# Minibinder substitutions against ribosomal protein uL24

The target was large ribosomal subunit protein uL24 from Synechococcus sp.

Target sequence: MATASPTRTKMRIRKGDTVQVIAGKDKGKTGEVLRTLPWENRVVVQGVNLRTRHVKPAQEGESGRIVTEEASLHASNVMVYSTDKKVASRVEIVVDKDGNKKRKLKKTGELLD

Starting binder: SRREALRRFERRVERIERQHARLVDRLTDRFFDRRDAMEDAGAPDEALDRLAERHDRIIDAAFRRFRRRIRRQLRAYLRAQ

The predicted pose of the binder on its target:
């Protein structure tokens, strides 16, 4: 597997973040990050980039089904959204006095971790 | 020895990961700096969307190269076993 390395690629956006879409057809929508795809630099955001697909039947003779679910989008097409300040912001990495990296919203100064 | 080959593989992968992470950070910061400047200048949404699409292609290429480099190291390590 290409990810046999013990070190993972890390993203500034993480599962559980509230984000706002800043480009494309869903621009302006906000939602929670349902999962990240770090090896593609992509995220899946609740209610964003909805796609409809046909799921093939599990065995012959069964009808398939139609599902609507969120497709991934590039992580650079979203920004973390401050629900408190009602603004999307870039994330910067800051180092605290103990040497621990923290995520900080550039526009609001809020720490996310 | 097999232990030496594993340590060499691990060091090479770590180097590739660091180089890739720095590149992605640089490309991402450059994109958002440019986007901020265009917004401040009143660029229309269409122009901002085109910038994002270009950035998406650049990032996709960087990740394809990263995955190729990792695969190459893995194959080389496995051949040395």
């Amino acid at each position: 597997m290409a990810t046999a390395s013990p070190t993972r690629t890390k993203m500034r956006i993480r599962k559980g973040d509230t984000v706002q879409v800043i480009a494309g057809k869903d621009k302006g929508k906000t939602g929670e990050v349902l999962r990240t795809l770090p090896w593609e630099n992509r995220v899946v955001v609740q209610g964003v980039n909805l796609r409809t697909r046909h799921v093939k039947p599990a065995q012959e003779g069964e009808s398939g089904r139609i599902v609507t679910e969120e497709a991934s989008l590039h992580a650079s097409n979203v920004m973390v959204y401050s629900t408190d300040k009602k603004v999307a912001s870039r994330v910067e990495i800051v180092v605290d006095k103990d040497g621990n990296k923290k995520r900080k919203l550039k526009k609001t100064g809020e720490l996310l971790d | 020895s097999r232990r030496e080959a594993l340590r060499r593989f691990e060091r090479r992968v770590e180097r590739i990961e660091r180089q890739h992470a720095r590149l992605v950070d640089r490309l991402t910061d450059r994109f958002f700096d440019r986007r901020d400047a265009m917004e401040d200048a009143g660029a229309p949404d269409e122009a901002l969307d085109r910038l994002a699409e270009r950035h998406d292609r650049i990032i996709d290429a960087a990740f394809r190269r990263f995955r190729r480099r990792i695969r190459r190291q893995l194959r080389a390590y496995l051949r040395a076993q």

All structures and effects on binding described here came from computation, and none was measured.

## Phe32Tyr and Phe63Val

On the binder's first helix, Phe32 lay against target Ile22, Ser76, Met79 and Arg90. On its second, Phe63 touched target Trp39, Glu40 and Asn41.

Predicted binding was stronger, and this mutant became the parent. Tyr32 hydrogen-bonded to the target backbone at Ser76 and Val78, while Val63 touched only Glu40. Binder His20 also gained a bond to the Trp39 backbone. The added hydroxyl may have helped, but neither substitution was tested alone.

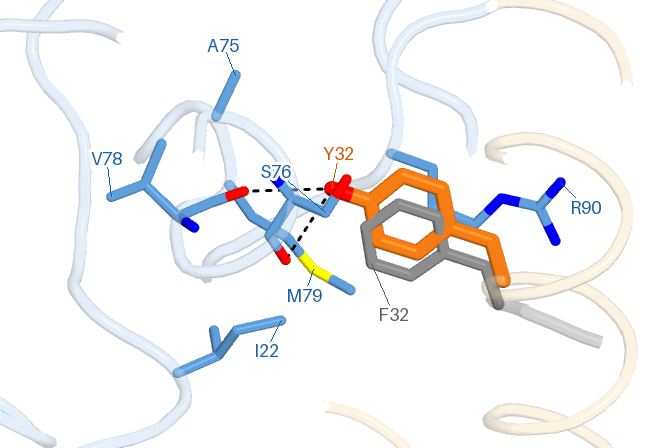
Phe32Tyr near target Ile22, Ser76, Val78, Met79 and Arg90, with the old side chain gray, the new one orange and target residues blue. These views use one predicted model apiece and draw its polar contacts as dashes; the text goes by what most predictions agree on, which may be fewer bonds.

## Glu17Leu and Asp56Gln

In the parent, Glu17 rested on target Trp39, and Asp56 touched target His74 and hydrogen-bonded to Asn77.

The pair was expected to hurt badly. Leu17 added target Thr7 and Gln56 kept the old partners, but binder His55 lost its bond to target Ser76. The longer glutamine may have disturbed this polar patch.

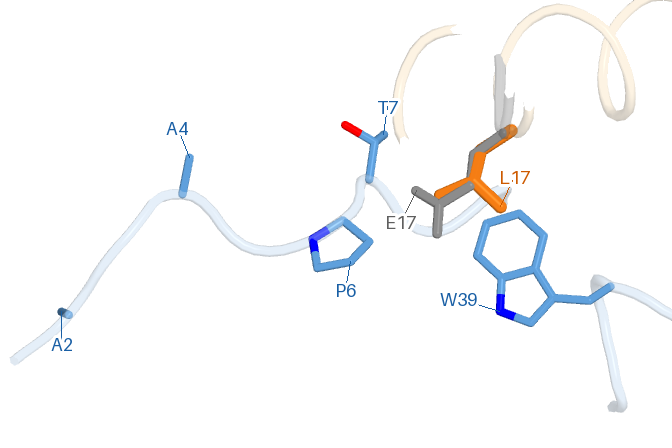
Glu17Leu with target Pro6, Thr7 and Trp39.

## Ala21Lys, Phe66Pro, Arg67Ile and Leu74Pro

Binder Ala21 and Leu74 had no lasting partners. Phe66 leaned on target Trp39, and Arg67 formed a salt bridge with target Glu40.

Predicted binding weakened. Lys21 reached target Thr9 and Pro66 still met Trp39, but Ile67 gave up the salt bridge. The prolines probably also strained the second helix.

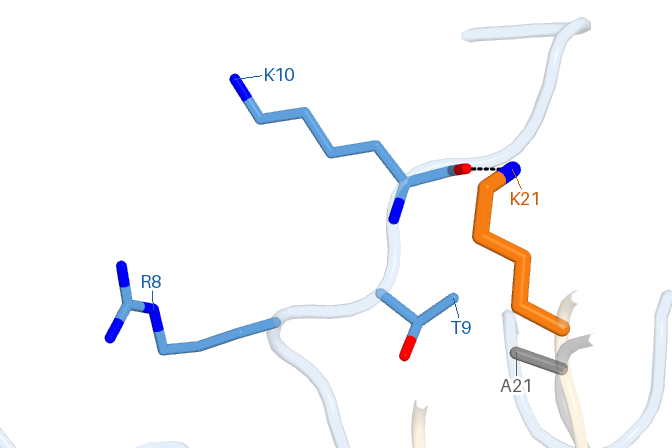
Ala21Lys beside target Arg8, Thr9 and Lys10.

## Arg35Gly and Asp45Ser

Binder Arg35 touched target Ile22, and Asp45 paired with target Lys27.

This mutant was predicted to bind much more weakly. Gly35 left Ile22, and both Ser45 and binder Asp49 lacked the former bridges to Lys27. Lost charge pairing and glycine's poor helix propensity were plausible causes.

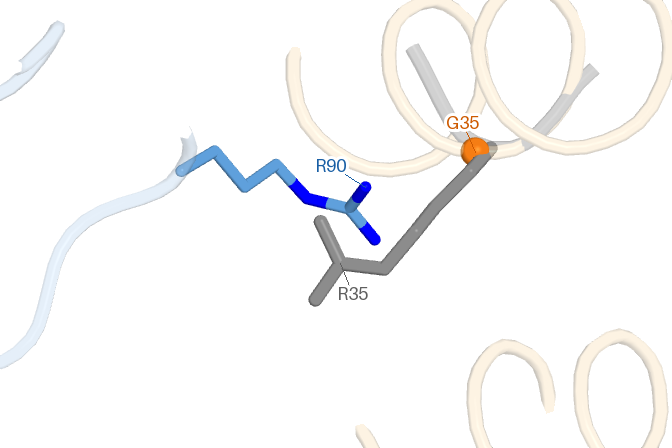
Arg35Gly near target Arg90, with the old binder overlaid on the new pose.

## His20Ile and Ala52Met

Binder His20 hydrogen-bonded to the backbone of target Trp39, while Ala52 grazed target Ala23 and Asn77.

Predicted binding fell sharply. Ile20 lost contact, and Met52 pressed against target Ile22, Ala23, Ser76 and Asn77. Binder His55 and Asp49 lost their polar links, suggesting that methionine crowded the site.

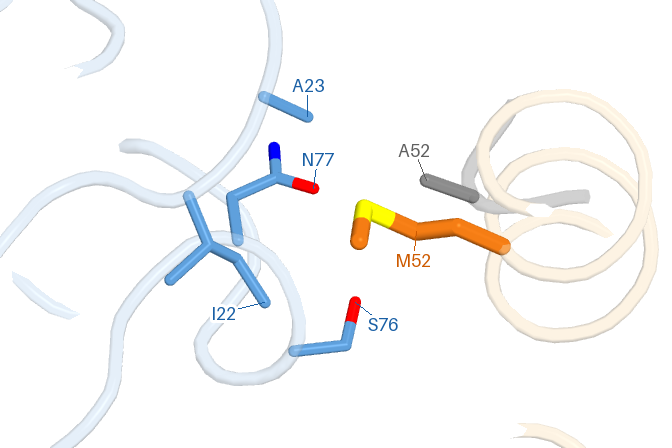
Ala52Met among target Ile22, Ala23, Ser76 and Asn77.

## Asp33Gln and Ile59His

Binder Asp33 formed a salt bridge with target Arg90, and Ile59 sat against target His74.

These substitutions were expected to hurt greatly. Neutral Gln33 only brushed Arg90, while His59 hydrogen-bonded to His74 and the target's Glu40 backbone. The new bonds may not have repaid losing a charge pair and burying a polar ring.

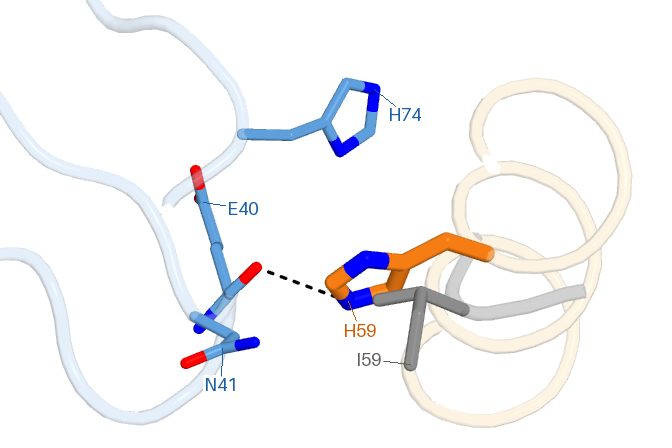
Ile59His with target Glu40, Asn41 and His74.

## Phe9Pro and Phe66Tyr

Binder Phe9 made no steady contact, whereas Phe66 touched target Trp39.

Predicted binding was weaker. Tyr66 stayed on Trp39 and Pro9 remained off the interface, so the contacts offered no explanation. Proline may have destabilized the first helix.

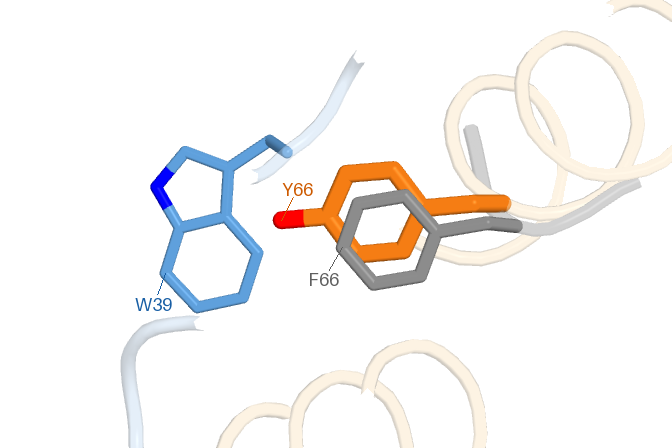
Phe66Tyr beside target Trp39.

## Glu14Arg and Asp33Glu

Binder Glu14 skimmed target Pro6, and Asp33 paired with target Arg90.

The mutant was expected to bind more weakly. Neither new side chain held a contact, and binder Tyr32 lost its bond to the target's Val78 backbone. Glu33 kept the charge without the bridge, suggesting that length mattered too.

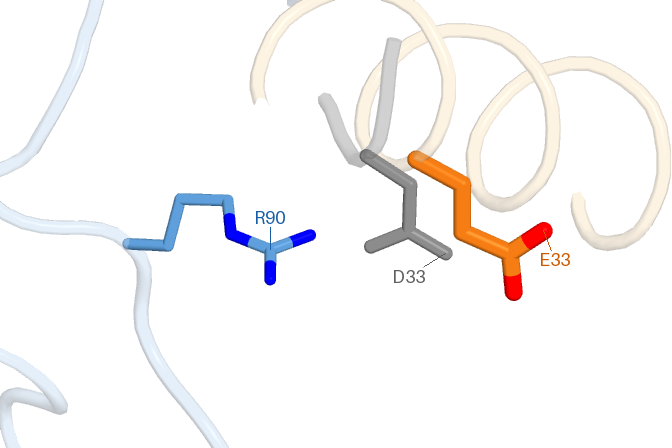
Asp33Glu near target Arg90.

## Glu17Pro, Asp56Trp, Asp60Asn and Phe66Tyr

Binder Glu17 and Phe66 touched target Trp39. Asp56 engaged target His74 and Asn77, while Asp60 bonded to His74 and paired with target Arg42.

Predicted binding was far weaker, and the complex could not be modelled reliably. A helical proline, a bulky tryptophan and a lost charge were all possible causes.

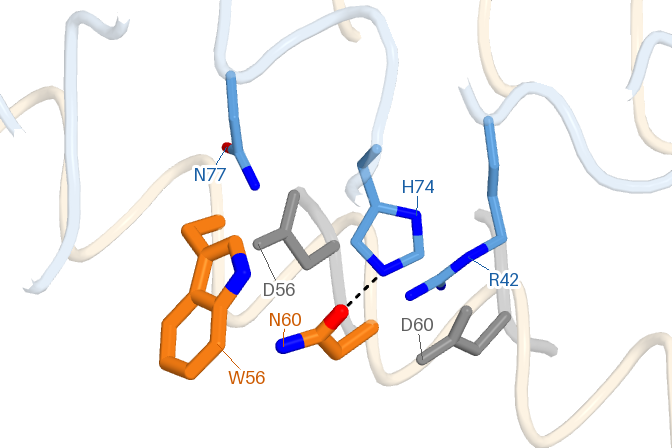
Asp56Trp and Asp60Asn with target Arg42, His74 and Asn77.

## Phe9Thr, Arg35Leu, Asp56Ile and Arg67His

Binder Phe9 had no partner. Arg35 touched target Ile22, Asp56 met target His74 and Asn77, and Arg67 paired with target Glu40.

The set was expected to hurt substantially. Thr9 stayed free, Leu35 only grazed Ile22, and His67 hydrogen-bonded to Glu40. Ile56 kept His74 but could not bond to Asn77, a likely part of the cost.

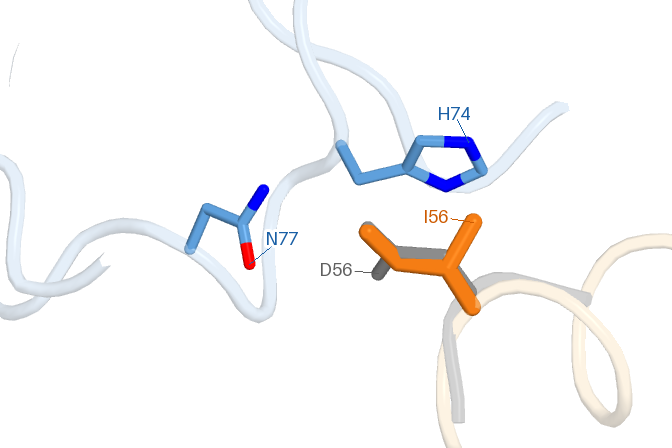
Asp56Ile beside target His74 and Asn77.

## Thr28Asn and Asp56Asn

Binder Thr28 lightly touched target Asn41 and Ser76. Asp56 lay against target His74 and bonded to Asn77.

Predicted binding strengthened, making this the new parent. Asn28 hydrogen-bonded to Asn41, and Asn56 added a bond to Ser76 while keeping the old partners. Short amides, which both donate and accept hydrogen bonds, apparently suited this polar surface, though their shares were unresolved.

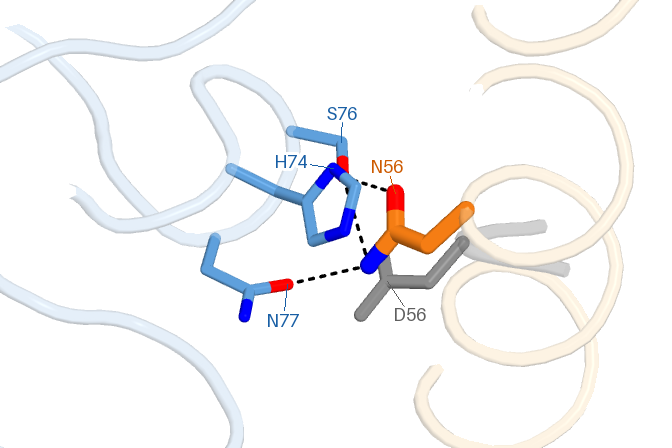
Asp56Asn with target His74, Ser76 and Asn77.

## Glu17Gln, Arg35Phe, Asp36Glu and Arg67Tyr

Binder Glu17 touched target Trp39, and Arg35 now only skimmed target Ile22 and Met79. Asp36 paired with target Arg90 and Lys106, and Arg67 with target Glu40.

Together these were expected to help, and all were carried into the next parent. In a shifted pose, Gln17 stayed on Trp39, Phe35 settled on Ile22, Glu36 kept Arg90, and Tyr67 hydrogen-bonded to Glu40. Binder Asp29 gained bridges to target Arg12 and Arg90. Covering hydrophobic Ile22 with a ring may have contributed.

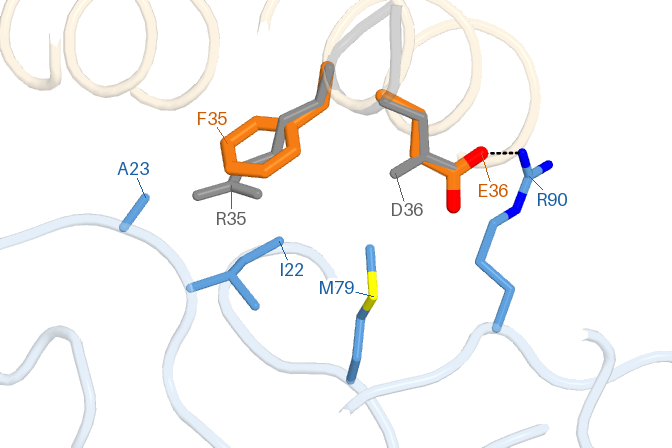
Asp36Glu and Arg35Phe near target Ile22, Ala23, Met79 and Arg90, with the old binder overlaid on the new pose.

## Ile59Ala and Phe66Val

Binder Ile59 rested on target His74, and Phe66 on target Trp39.

Predicted binding declined. Ala59 hardly reached His74, Val66 still touched Trp39, and binder Tyr67 no longer lay against target Glu40. The smaller side chains probably buried less surface.

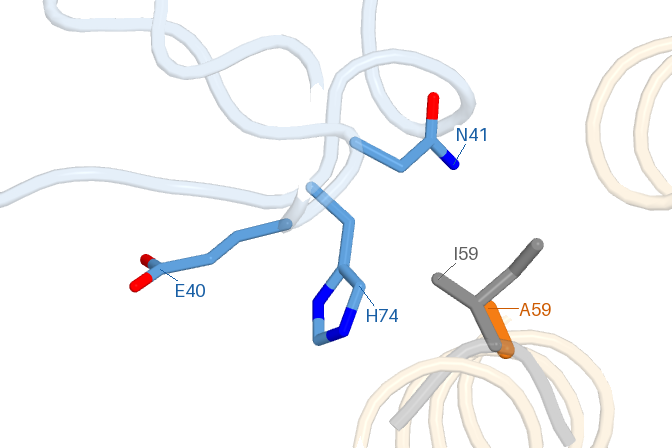
Ile59Ala with target Glu40, Asn41 and His74.

## Gln17Trp and Tyr32Asn

Binder Gln17 touched target Trp39. Tyr32 covered target Ile22, Ser76, Met79 and Arg90 and bonded to the backbone of Ala75 and Val78.

Predicted binding was much weaker. The pose moved, with Trp17 spreading onto target Pro6 and Thr7 and Asn32 holding only a hydrogen bond to Arg90. Losing tyrosine's packing and backbone bonds seemed the likelier cause.

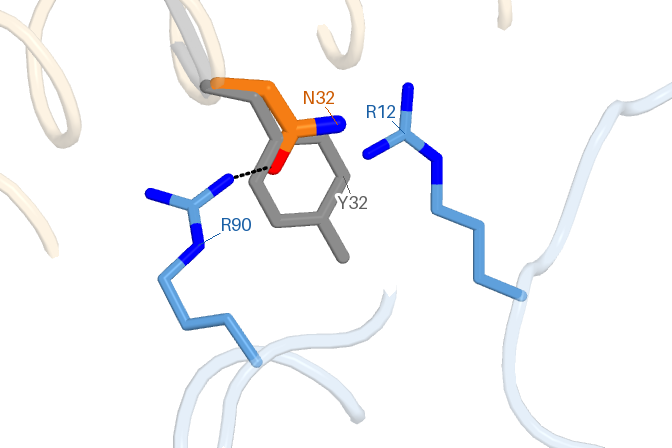
Tyr32Asn near target Arg12 and Arg90, with the old binder overlaid on the new pose.

## Arg18Lys and Arg22Lys

Binder Arg18 leaned on target Arg8, while Arg22 had no partner.

Predicted binding was essentially unchanged, and the parent was kept. Neither lysine held a contact, suggesting that the Arg8 contact contributed little.

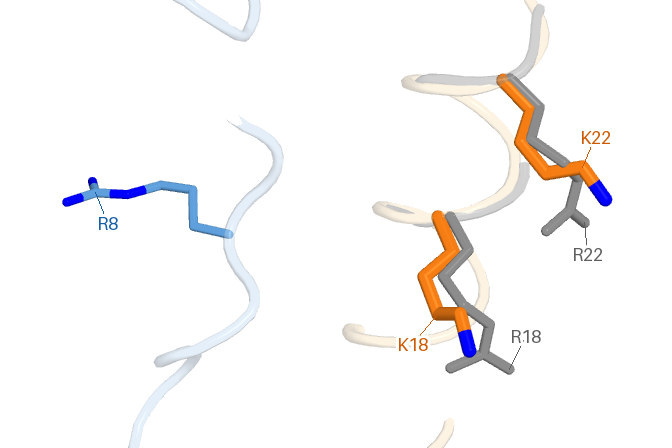
Arg18Lys and Arg22Lys with target Arg8.

## Asp25Glu, Phe31Trp, Ala52Tyr and Asp60Ala

Binder Asp25 grazed target Arg12, Phe31 touched target Ser76, and Ala52 skimmed target Ala23 and Asn77. Asp60 engaged target Arg42 and His74.

The combination was expected to hurt severely. Glu25 paired with Arg12, Trp31 bonded to the Ser76 backbone, and Tyr52 bonded to Asn77. However, Ala60 lost both partners and binder Asn56 lost its Asn77 bond. The missing acid and crowding at position 52 may have outweighed the gains.

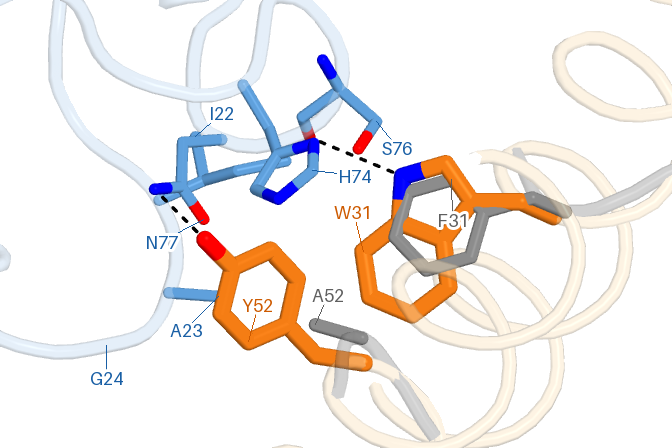
Ala52Tyr and Phe31Trp near target Ile22, Ala23, His74, Ser76 and Asn77.

## His20Phe and Phe35Tyr

Binder His20 lay on target Trp39 and bonded to its backbone, while Phe35 touched target Ile22.

Predicted binding stayed about level, so the parent remained. Phe20 kept the packing without the bond, Tyr35 added a bond to the Ile22 backbone, and binder Tyr67 left target Glu40. Gains and losses may have cancelled.

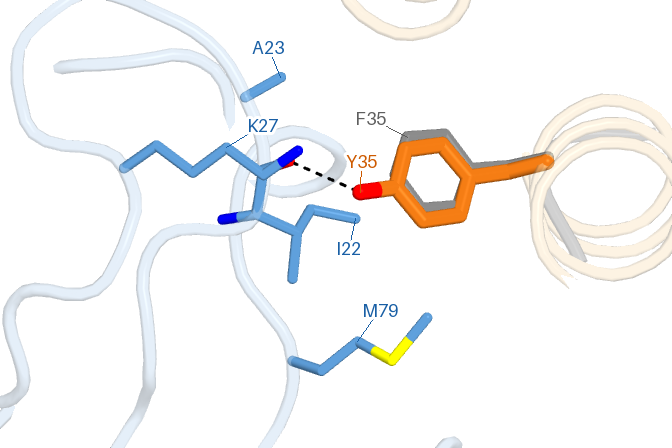
Phe35Tyr with target Ile22, Ala23, Lys27 and Met79.

## The final design

The best design carried Glu17Gln, Thr28Asn, Phe32Tyr, Arg35Phe, Asp36Glu, Asp56Asn, Phe63Val and Arg67Tyr. Its predicted binding was far stronger than the starting binder's, and its interface was modelled with confidence.

Final binder: SRREALRRFERRVERIQRQHARLVDRLNDRFYDRFEAMEDAGAPDEALDRLAERHNRIIDAAVRRFYRRIRRQLRAYLRAQ

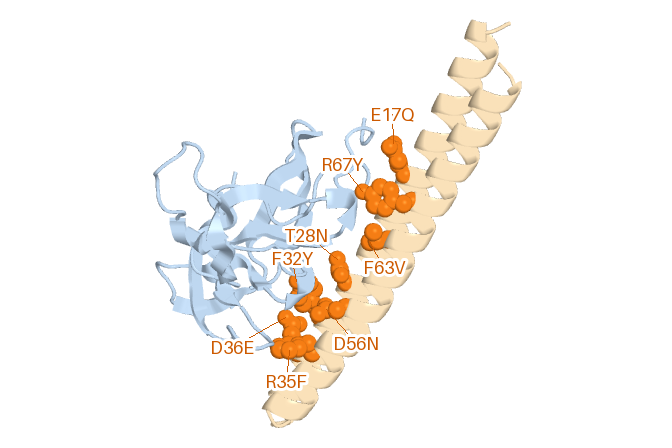
The final complex, with the target pale blue, the binder pale orange and side chains that differ from the start as orange spheres.

## What the predictions favored

Because substitutions came in groups, preferences at single positions remained inferences. The predictions favored aromatic side chains at binder positions 32 and 35 over the target's Ile22 and Met79 patch, with Tyr32 also bonding to backbone. They favored short amides at 28 and 56 for target Asn41 and Asn77, with His55 bonded to Ser76 and Ile59 covering His74. Rings at binder 20 and 66 suited target Trp39, while Val63 and Tyr67 met Glu40.

The target's basic residues were best met by acids: binder Asp29, Asp33 and Glu36 around Arg90, Asp45 at Lys27, and Asp60 at Arg42. The predictions argued against removing those charges, lengthening Asp33, enlarging Ala52, placing long or nonpolar side chains at 56, shrinking Tyr32, or putting proline or glycine in the helices.